Designing a nanobody against a MoaF-like domain

How does a protein loop grip a surface made largely of beta strands, whose backbone hydrogen bonds are mostly spoken for? Our target, a MoaF-like domain-containing protein, poses that problem. Its site mixes aromatic and aliphatic side chains with polar groups, and any polar group that a binder buries needs a partner to replace the water it loses.

The target sequence: MNTNSTPQKPLFAGRSFRVDYDGLSAHNIYSEDGESIHYAIVAGPYAGATGEARCAWQEISEGVYAISWQEADGATVVHVDDFVRGRSMAFFTAADKAFYRMQGPLTALADPSATQR

The starting nanobody: EVQLVESGGGLVQPGGSLRLSCAASGFTISDYIVSWVRQAPGKGLEWIGRIDKDNDIAYNPSLKSLVTISRDNSKNTLYLQMNSLRAEDTATYYCARARQSKPSYGFGIRGFDYWGQGTTVTVSS

Predicted structure:
Amino acid sequence: MNTNSTPQKPLFAGRSFRVDYDGLSAHNIYSEDGESIHYAIVAGPYAGATGEARCAWQEISEGVYAISWQEADGATVVHVDDFVRGRSMAFFTAADKAFYRMQGPLTALADPSATQR
Amino acid sequence: EVQLVESGGGLVQPGGSLRLSCAASGFTISDYIVSWVRQAPGKGLEWIGRIDKDNDIAYNPSLKSLVTISRDNSKNTLYLQMNSLRAEDTATYYCARARQSKPSYGFGIRGFDYWGQGTTVTVSS
């Protein structure tokens, strides 16, 4: 018997968020099904850069998700995002194996598009 | 062998202007993304802005009206022009070279592989 209790869509599906880590800020935009991310770097050495990846997730506690993806160059990103308390931890392994741990505020993006369609 | 050396810091009065220089050696500055970063006493690092390999410049939005970044490739040197300086601009100012890799989600302050020693700016009357 499979465990059909797996959530159909994660809390973050179809929503956008800002993360603020030390020296890096990004806008993370999740697809309607929660299975892809589009991100934009808004502060840091690569400000202005964007990316897109298929992502996987697991709810590990109510409102807390592990979300992960691999970049085209092999780099890996794992988030532990607490959408209830508004905190994100991120674990990034670069393609050259350099490893970074980051944490900071996770904020739902206000819907300024309400003034634009 | 790779070095970044900042200069031009010092004491300046409020409302004044200052131009900082970052001389690069051991690499061609126009081949890399190079940033200005500052650290006020007792505070964390604050990214100011960067210039990329295509001469495109991005700034921290909170500082955009106060600073101008430029690069002179013939001198292998990056500049930071600061205007209308205030006491809260007192900091050590660093230039830092981004790793030679594709832009990636996880590169914050640790995405810089070489840093200068910094030059100190003090804004005081």
């Amino acid at each position: 018997m499979n465990t059909n209790s797996t959530p159909q869509k994660p809390l973050f599906a179809g929503r956008s968020f800002r993360v603020d880590y030390d020296g890096l800020s990004a806008h993370n935009i999740y697809s309607e099904d929660g299975e892809s991310i589009h991100y934009a770097i808004v502060a840091g050495p690569y400000a202005g850069a964007t990316g897109e990846a298929r992502c996987a997730w697991q709810e590990i506690s109510e409102g807390v998700y592990a979300i992960s993806w691999q970049e085209a160059d092999g780099a890996t990103v794992v988030h532990v995002d607490d959408f209830v308390r508004g905190r994100s931890m991120a674990f990034f392994t670069a393609a050259d194996k350099a490893f970074y741990r980051m944490q900071g505020p996770l904020t739902a993006l206000a819907d300024p598009s309400a003034t634009q369609r | 062998e790779v070095q970044l050396v900042e200069s031009g810091g010092g004491l300046v009065q409020p409302g004044g202007s200052l131009r900082l220089s970052c001389a690069a050696s051991g690499f061609t500055i126009s081949d890399y993304i190079v940033s200005w970063v500052r650290q006020a006493p007792g505070k964390g690092l604050e990214w100011i802005g960067r210039i990329d390999k295509d001469n495109d410049i991005a700034y921290n939005p909170s500082l955009k009206s106060l600073v101008t970044i430029s690069r002179d490739n013939s001198k292998n040197t990056l500049y930071l022009q600061m205007n209308s300086l205030r006491a809260e601009d007192t900091a050590t100012y660093y230039c830092a070279r981004a790793r030679q890799s594709k832009p990636s989600y996880g590169f914050g302050i640790r995405g810089f592989d070489y840093w200068g020693q910094g030059t100190t700016v003090t804004v005081s009357s």

Every structure here, and every verdict on binding, is computed rather than measured. Numbering runs sequentially along each chain, without an antibody scheme. Each round makes substitutions in the template, our best binder so far.

Q: Binder Tyr105, in CDR3, lies among target Tyr21, Tyr39, Trp69 and Val77 and hydrogen-bonds to target Asn28 and His79. Does p.Tyr105Phe retain, exceed or fall short of the template's binding?

A: It is predicted to fall short, and no reliable pose emerges. Phenylalanine lacks only the hydroxyl, so those hydrogen bonds probably help seat the ring.

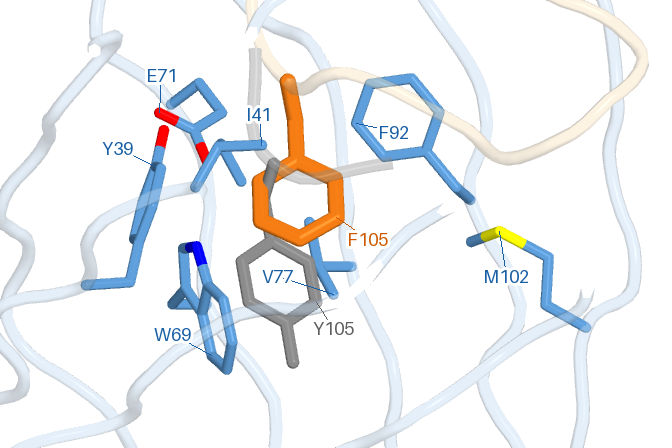
The p.Tyr105Phe substitution, old side chain gray and new orange, with target residues including Tyr39, Trp69 and Val77 in blue. Only one of the repeated predictions is pictured each time, with dashes for its possible hydrogen bonds; the text follows the consensus of the predictions, so the two can differ.

Q: Binder Arg50, in CDR2, hydrogen-bonds to the target's Ala47 backbone. In CDR3, Pro103 rests on target Tyr46 and Ala49, and Gly106 grazes target Leu24 and Met102. Should we expect p.Arg50Tyr, p.Pro103Leu and p.Gly106His to keep, gain or lose binding?

A: They are expected to lose a great deal. Without a credible pose, this round cannot apportion blame.

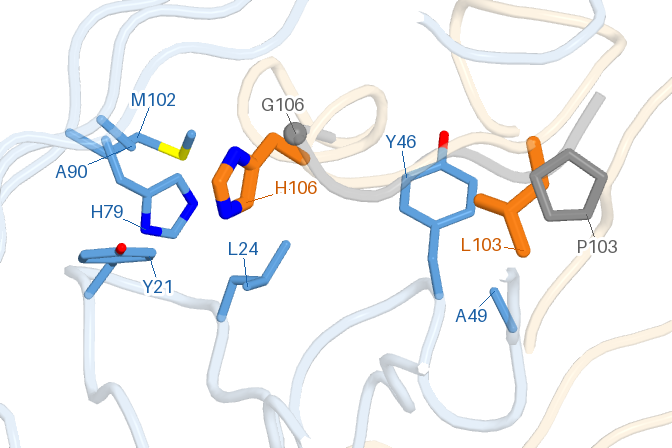
The p.Gly106His and p.Pro103Leu substitutions with target Leu24, Tyr46, Ala49 and Met102.

Q: In CDR3, Arg99 pairs with target Asp96 and hydrogen-bonds to target Tyr46 and Tyr100, Lys102 brushes target Asp73, and Arg110 both leans on and hydrogen-bonds to target Tyr100. Do p.Arg99Lys, p.Lys102Pro and p.Arg110Tyr cost us anything?

A: No, predicted binding roughly holds, and the template stays. Lys99 keeps only its backbone bond to target Tyr46, Pro102 makes no lasting contact, and Tyr110 rests on target Tyr100. A new backbone bond from binder Gly111 to target Tyr46 may offset the losses.

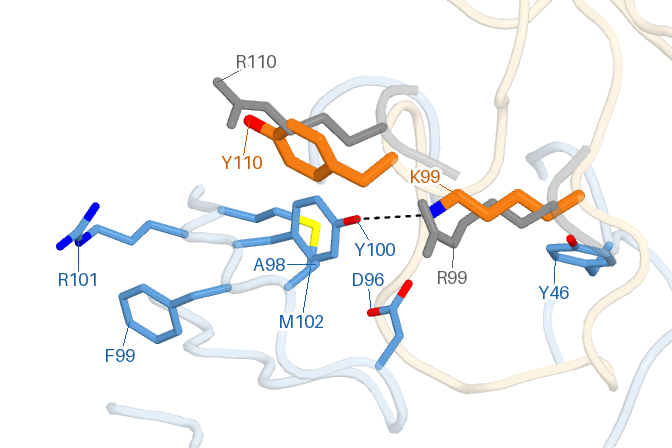
The p.Arg99Lys and p.Arg110Tyr substitutions with target Tyr46, Asp96 and Tyr100.

Q: Binder Arg50, Arg99 and Pro103 reach target Ala47, Asp96 and Tyr46, respectively. Would p.Arg50Leu, p.Arg99Gln and p.Pro103Ala give the target a stronger partner?

A: No, a far weaker one is predicted, with no dependable pose. Leucine's side chain cannot hydrogen-bond and glutamine cannot form a salt bridge, so either may contribute.

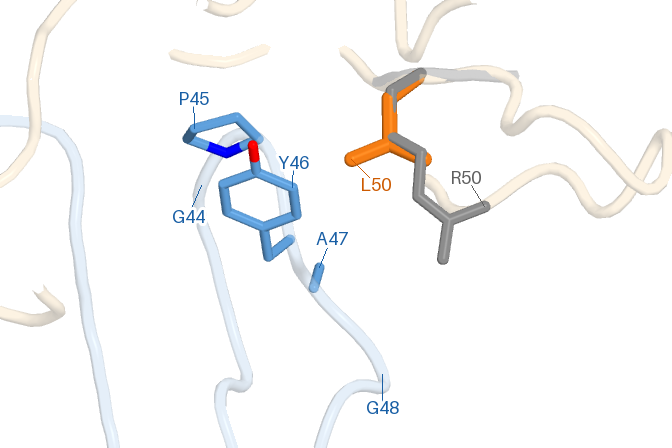
The p.Arg50Leu substitution, overlaid on the template's pose, with target Gly44 through Gly48.

Q: In CDR3, Ala98 skims target Pro45 and Tyr46, while Arg99 engages target Asp96 and Arg110 meets target Tyr100. Would you estimate that p.Ala98Glu, p.Arg99Glu and p.Arg110His improve, impair or maintain binding?

A: They severely impair modelled binding and leave the pose uncertain. Repulsion between the new carboxylates and target Asp96 is one plausible cause.

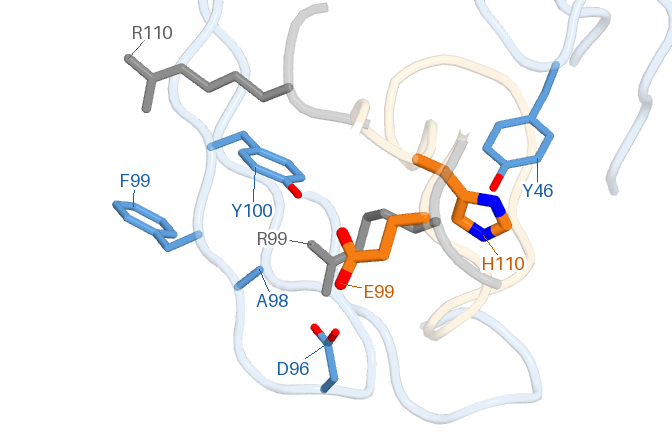
The p.Arg110His and p.Arg99Glu substitutions, overlaid on the template's pose, with target Tyr46, Asp96 and Tyr100.

Q: Binder Ile109, in CDR3, sits against target Gly23. Does p.Ile109Phe match, exceed or fall short of the template?

A: It exceeds it in predicted binding and becomes the template. Phe109 covers target Asp22 as well as Gly23. Glycine leaves the backbone exposed, which probably suits a broad, flat ring.

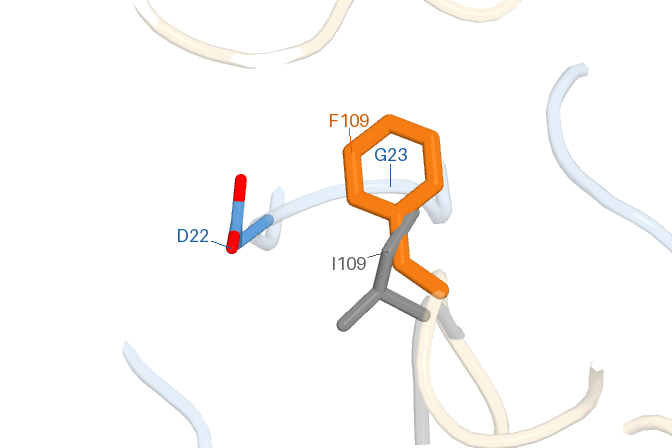
The p.Ile109Phe substitution with target Asp22 and Gly23.

Q: Binder Arg50 bonds to target Ala47, Tyr105 nestles against target Tyr39 and Trp69, and Arg110 lies on target Tyr100. Can anyone tell me whether p.Arg50Tyr, p.Tyr105Lys and p.Arg110Gly keep, gain or lose binding?

A: A heavy loss is predicted, without a trustworthy pose. Burying lysine's charge in a largely nonpolar pocket is probably costly, though it is not tested alone.

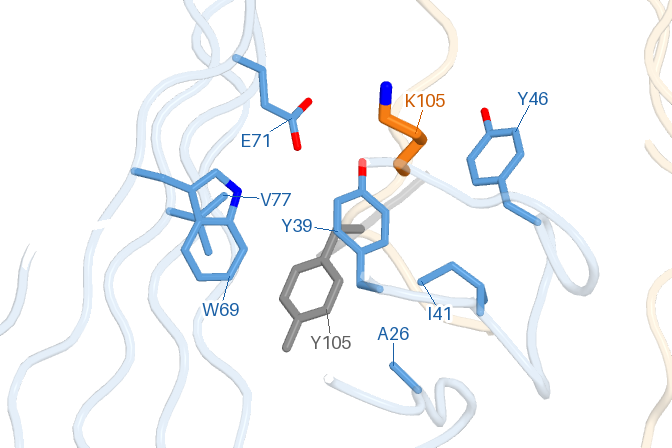
The p.Tyr105Lys substitution with target Tyr39, Trp69, Glu71 and Val77.

Q: Binder Lys53, in CDR2, has no stable contact, Tyr105 fills its pocket, and CDR3's Phe107 touches target Tyr46, Phe92 and Tyr100. Is there a cost to p.Lys53Glu, p.Tyr105Gly and p.Phe107Tyr?

A: Yes, computed binding drops sharply. Glu53 stays uninvolved, Gly105 only grazes target Phe92, Tyr107 retains just that same neighbour, and binder Arg99 loses its salt bridge. The emptied pocket is the likeliest cause.

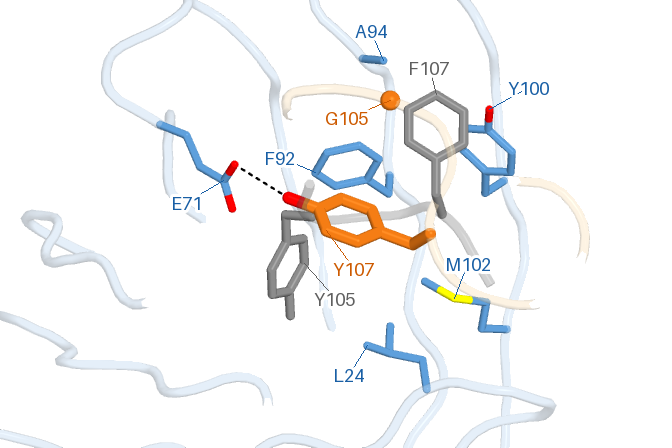
The p.Tyr105Gly and p.Phe107Tyr substitutions, with the template overlaid on the new pose, near target Phe92, Ala94 and Tyr100.

Q: Binder Ile33, in CDR1, rests on target Tyr46, Arg99 bonds to target Tyr46 and Asp96, and CDR3's Ser104 brushes target Leu24, Ile41 and Tyr46. Do p.Ile33Leu, p.Arg99Asn and p.Ser104Asn make a stronger partner?

A: No, the prediction is a much weaker one. No convincing pose is found, so contacts cannot tell us why.

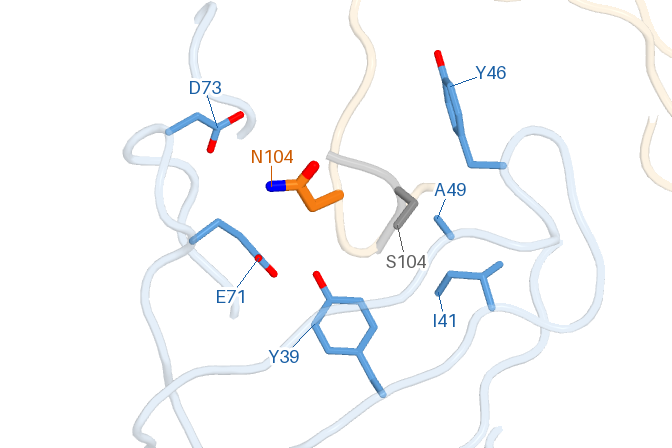
The p.Ser104Asn substitution with target Tyr39, Ile41 and Tyr46.

Q: Binder Arg50 hydrogen-bonds to the target's Ala47 backbone. Does p.Arg50Tyr alone improve, impair or maintain binding?

A: It greatly impairs predicted binding, and the pose is unresolved. A rigid phenol probably cannot reproduce arginine's flexible reach to that backbone. This substitution could by itself account for the earlier losses that included it.

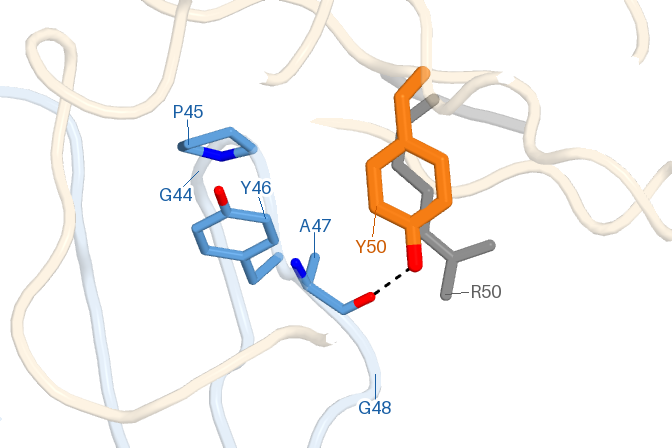
The p.Arg50Tyr substitution with target Gly44 through Gly48.

Q: In CDR3, Ala98 contacts target Tyr46, Phe107 lies among target Tyr46, Phe92 and Tyr100, and Gly108 skims target Asp22 through Leu24. With p.Ala98Val, p.Phe107Met and p.Gly108Arg, do we retain, exceed or fall short of the template's binding?

A: We are predicted to fall far short, with no reliable placement. Losing a ring or crowding the glycine's position might each disturb the loop.

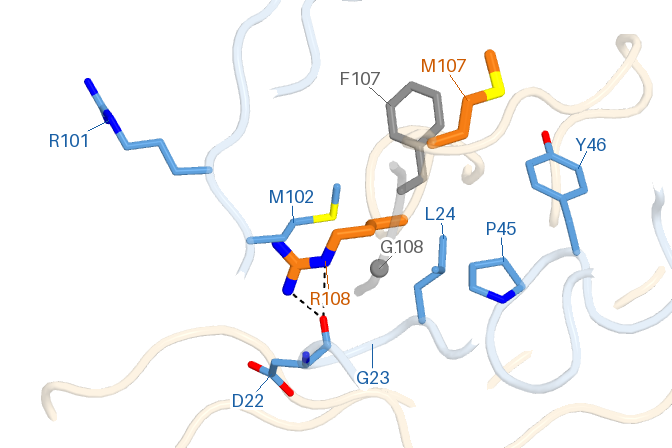
The p.Phe107Met and p.Gly108Arg substitutions with target Asp22, Gly23, Leu24 and Tyr46.

Q: In CDR3, Gln100 has no lasting contact, while Pro103 and Gly111 lightly touch target Tyr46. Should p.Gln100Tyr, p.Pro103Phe and p.Gly111Ala keep, gain or lose binding?

A: They are expected to gain, and all enter the template. Binder Tyr100 hydrogen-bonds to target Asp96 and Tyr100, and through its backbone to target Tyr46. Phe103 spreads over target Tyr39, Ile41, Tyr46 and Ala49, and Ala111 grazes target Tyr100. Together these seem to outweigh binder Arg99's lost bonds to target Tyr46 and Asp96.

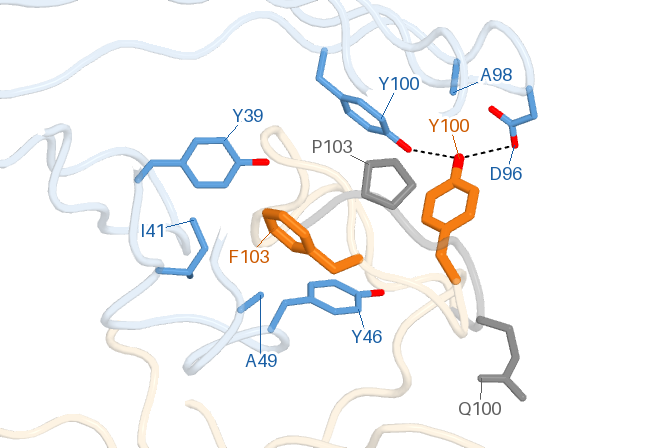
The p.Pro103Phe and p.Gln100Tyr substitutions with target Tyr39, Ile41, Tyr46, Asp96 and Tyr100.

Q: Binder Ile33 meets target Tyr46, and Phe107 meets target Tyr46, Phe92, Ala94 and Tyr100. Do p.Ile33Tyr and p.Phe107Tyr cost us anything?

A: Yes, predicted binding declines. Both new rings touch target Tyr46, but Tyr107 misses target Ala94. Binder Tyr100 also loses its hydrogen bonds to target Tyr46 and Asp96, which may outweigh contacts gained elsewhere.

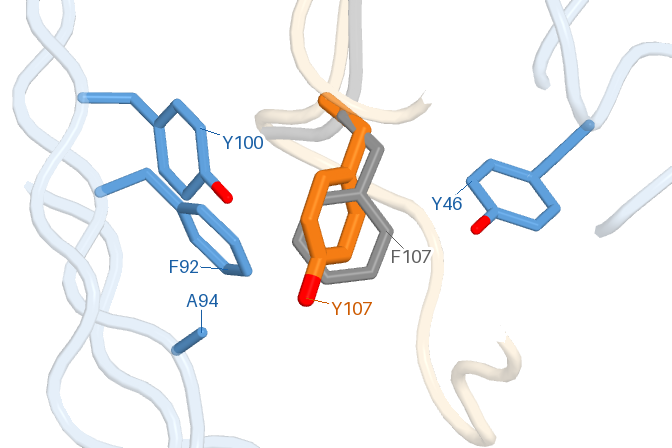
The p.Phe107Tyr substitution with target Tyr46, Phe92, Ala94 and Tyr100.

Q: Binder Ala98 just reaches target Tyr46, and Phe107 lies against target Tyr46, Phe92, Ala94 and Tyr100. Would p.Ala98Val and p.Phe107Tyr offer a stronger partner?

A: No, a weaker one is predicted. Val98 presses on target Pro45 and Tyr46, and Tyr107 keeps the old neighbours. However, binder Ile33 leaves target Tyr46 and binder Tyr100 loses its backbone bond there, suggesting a disturbed fit around that loop.

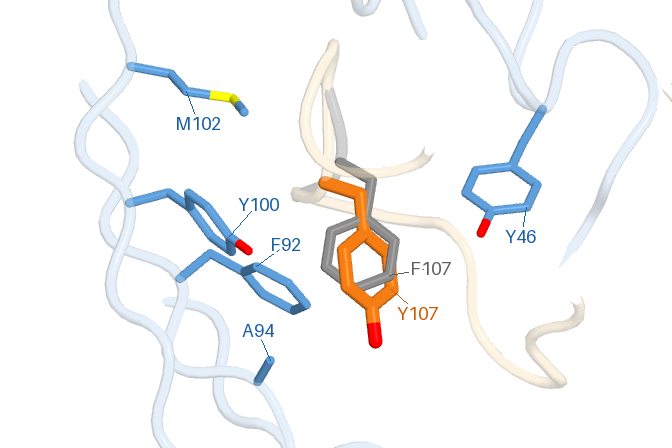
The p.Phe107Tyr substitution with target Tyr46, Phe92, Tyr100 and Met102.

Q: Binder Phe103 covers target Tyr39, Ile41, Tyr46 and Ala49, Phe107 sits by target Phe92, and Phe109 covers target Asp22 and Gly23, bonding backbone to backbone with the former. Do p.Phe103Gly, p.Phe107Tyr and p.Phe109Leu improve, impair or maintain binding?

A: They roughly maintain modelled binding, so the template stands. Gly103 makes only glancing contact, Tyr107 keeps the old neighbours, and Leu109 keeps the packing without the bond. The contacts do not explain why so little changes.

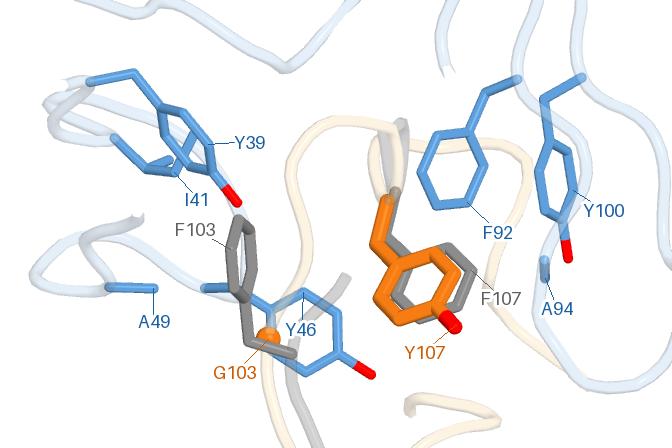
The p.Phe107Tyr and p.Phe103Gly substitutions with target Tyr39, Ile41, Tyr46 and Phe92.

Q: Binder Phe107 touches target Tyr46, Phe92, Ala94 and Tyr100, and binder Arg110 shares that last ring. Do p.Phe107Tyr and p.Arg110Glu retain, exceed or fall short of the template's binding?

A: They are predicted to exceed it, and both are carried forward. Each keeps its predecessor's packing, while binder Tyr105 regains its bond to target His79 and binder Ile33 reaches target Pro45. A subtle reseating may be responsible, but neither substitution is isolated.

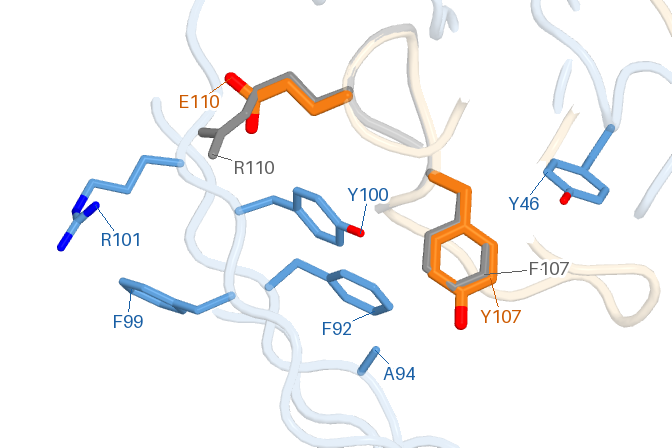
The p.Phe107Tyr and p.Arg110Glu substitutions with target Tyr46, Phe92, Tyr100 and Arg101.

Q: Binder Ile33 contacts target Pro45 and Tyr46, CDR3's Ser101 brushes target Tyr46, and Glu110 lies on target Tyr100. Do you expect p.Ile33Tyr, p.Ser101Lys and p.Glu110His to keep, gain or lose binding?

A: A gain is predicted, and all are kept. Tyr33 rests on target Tyr46 and His110 on target Tyr100, while Lys101 has no steady partner. Binder Trp47 and Arg50 release target Pro45, but Trp47 now hydrogen-bonds to the target's Gly44 backbone, and binder Ala58 and Ala98 meet target Ala47 and Tyr46, respectively. This shifted grip may explain the gain.

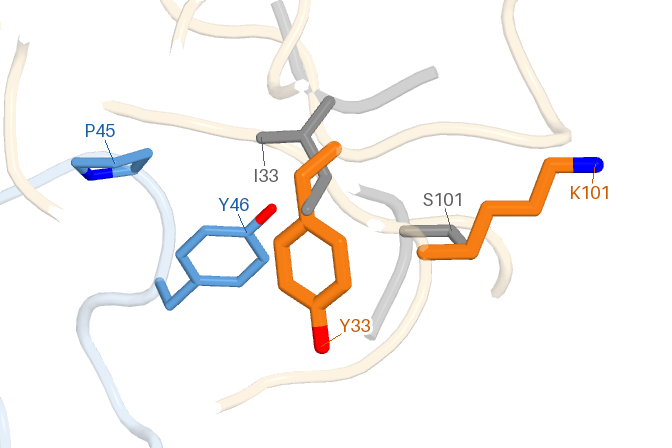
The p.Ile33Tyr and p.Ser101Lys substitutions with target Pro45 and Tyr46.

That template is the best overall, predicted to bind far better than the start. It carries p.Ile33Tyr, p.Gln100Tyr, p.Ser101Lys, p.Pro103Phe, p.Phe107Tyr, p.Ile109Phe, p.Arg110His and p.Gly111Ala.

Its sequence: EVQLVESGGGLVQPGGSLRLSCAASGFTISDYYVSWVRQAPGKGLEWIGRIDKDNDIAYNPSLKSLVTISRDNSKNTLYLQMNSLRAEDTATYYCARARYKKFSYGYGFHAFDYWGQGTTVTVSS

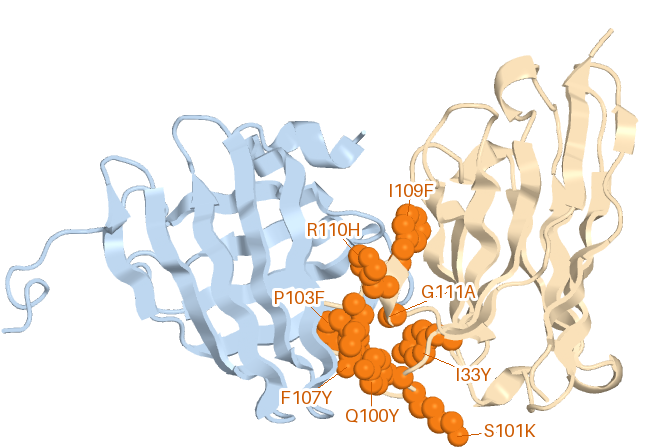
The final complex, target pale blue and binder pale orange, with side chains that differ from the start as orange spheres.

So what does this target want? The predictions favor tyrosine at binder position 105, with its ring in the pocket and its hydroxyl toward target Asn28 and His79. They favor arginine at 50 to reach the target's Ala47 backbone, and a hydrophobic side chain at 109, with phenylalanine ahead of isoleucine. Less directly, they favor an aromatic ring at 107, tyrosine at binder 100 beside target Asp96, and a close fit of binder residues 33, 47 and 98 around the target's Tyr46 loop.

Binder position 110 accepts varied side chains against target Tyr100, and phenylalanine at 103 adds contact without appearing essential. The predictions argue against removing the hydroxyl at 105 or putting tyrosine at 50. On the evidence of combined substitutions only, they also discourage enlarging binder Ala98, Gly106 or Gly108, or giving up the positive charge at 99.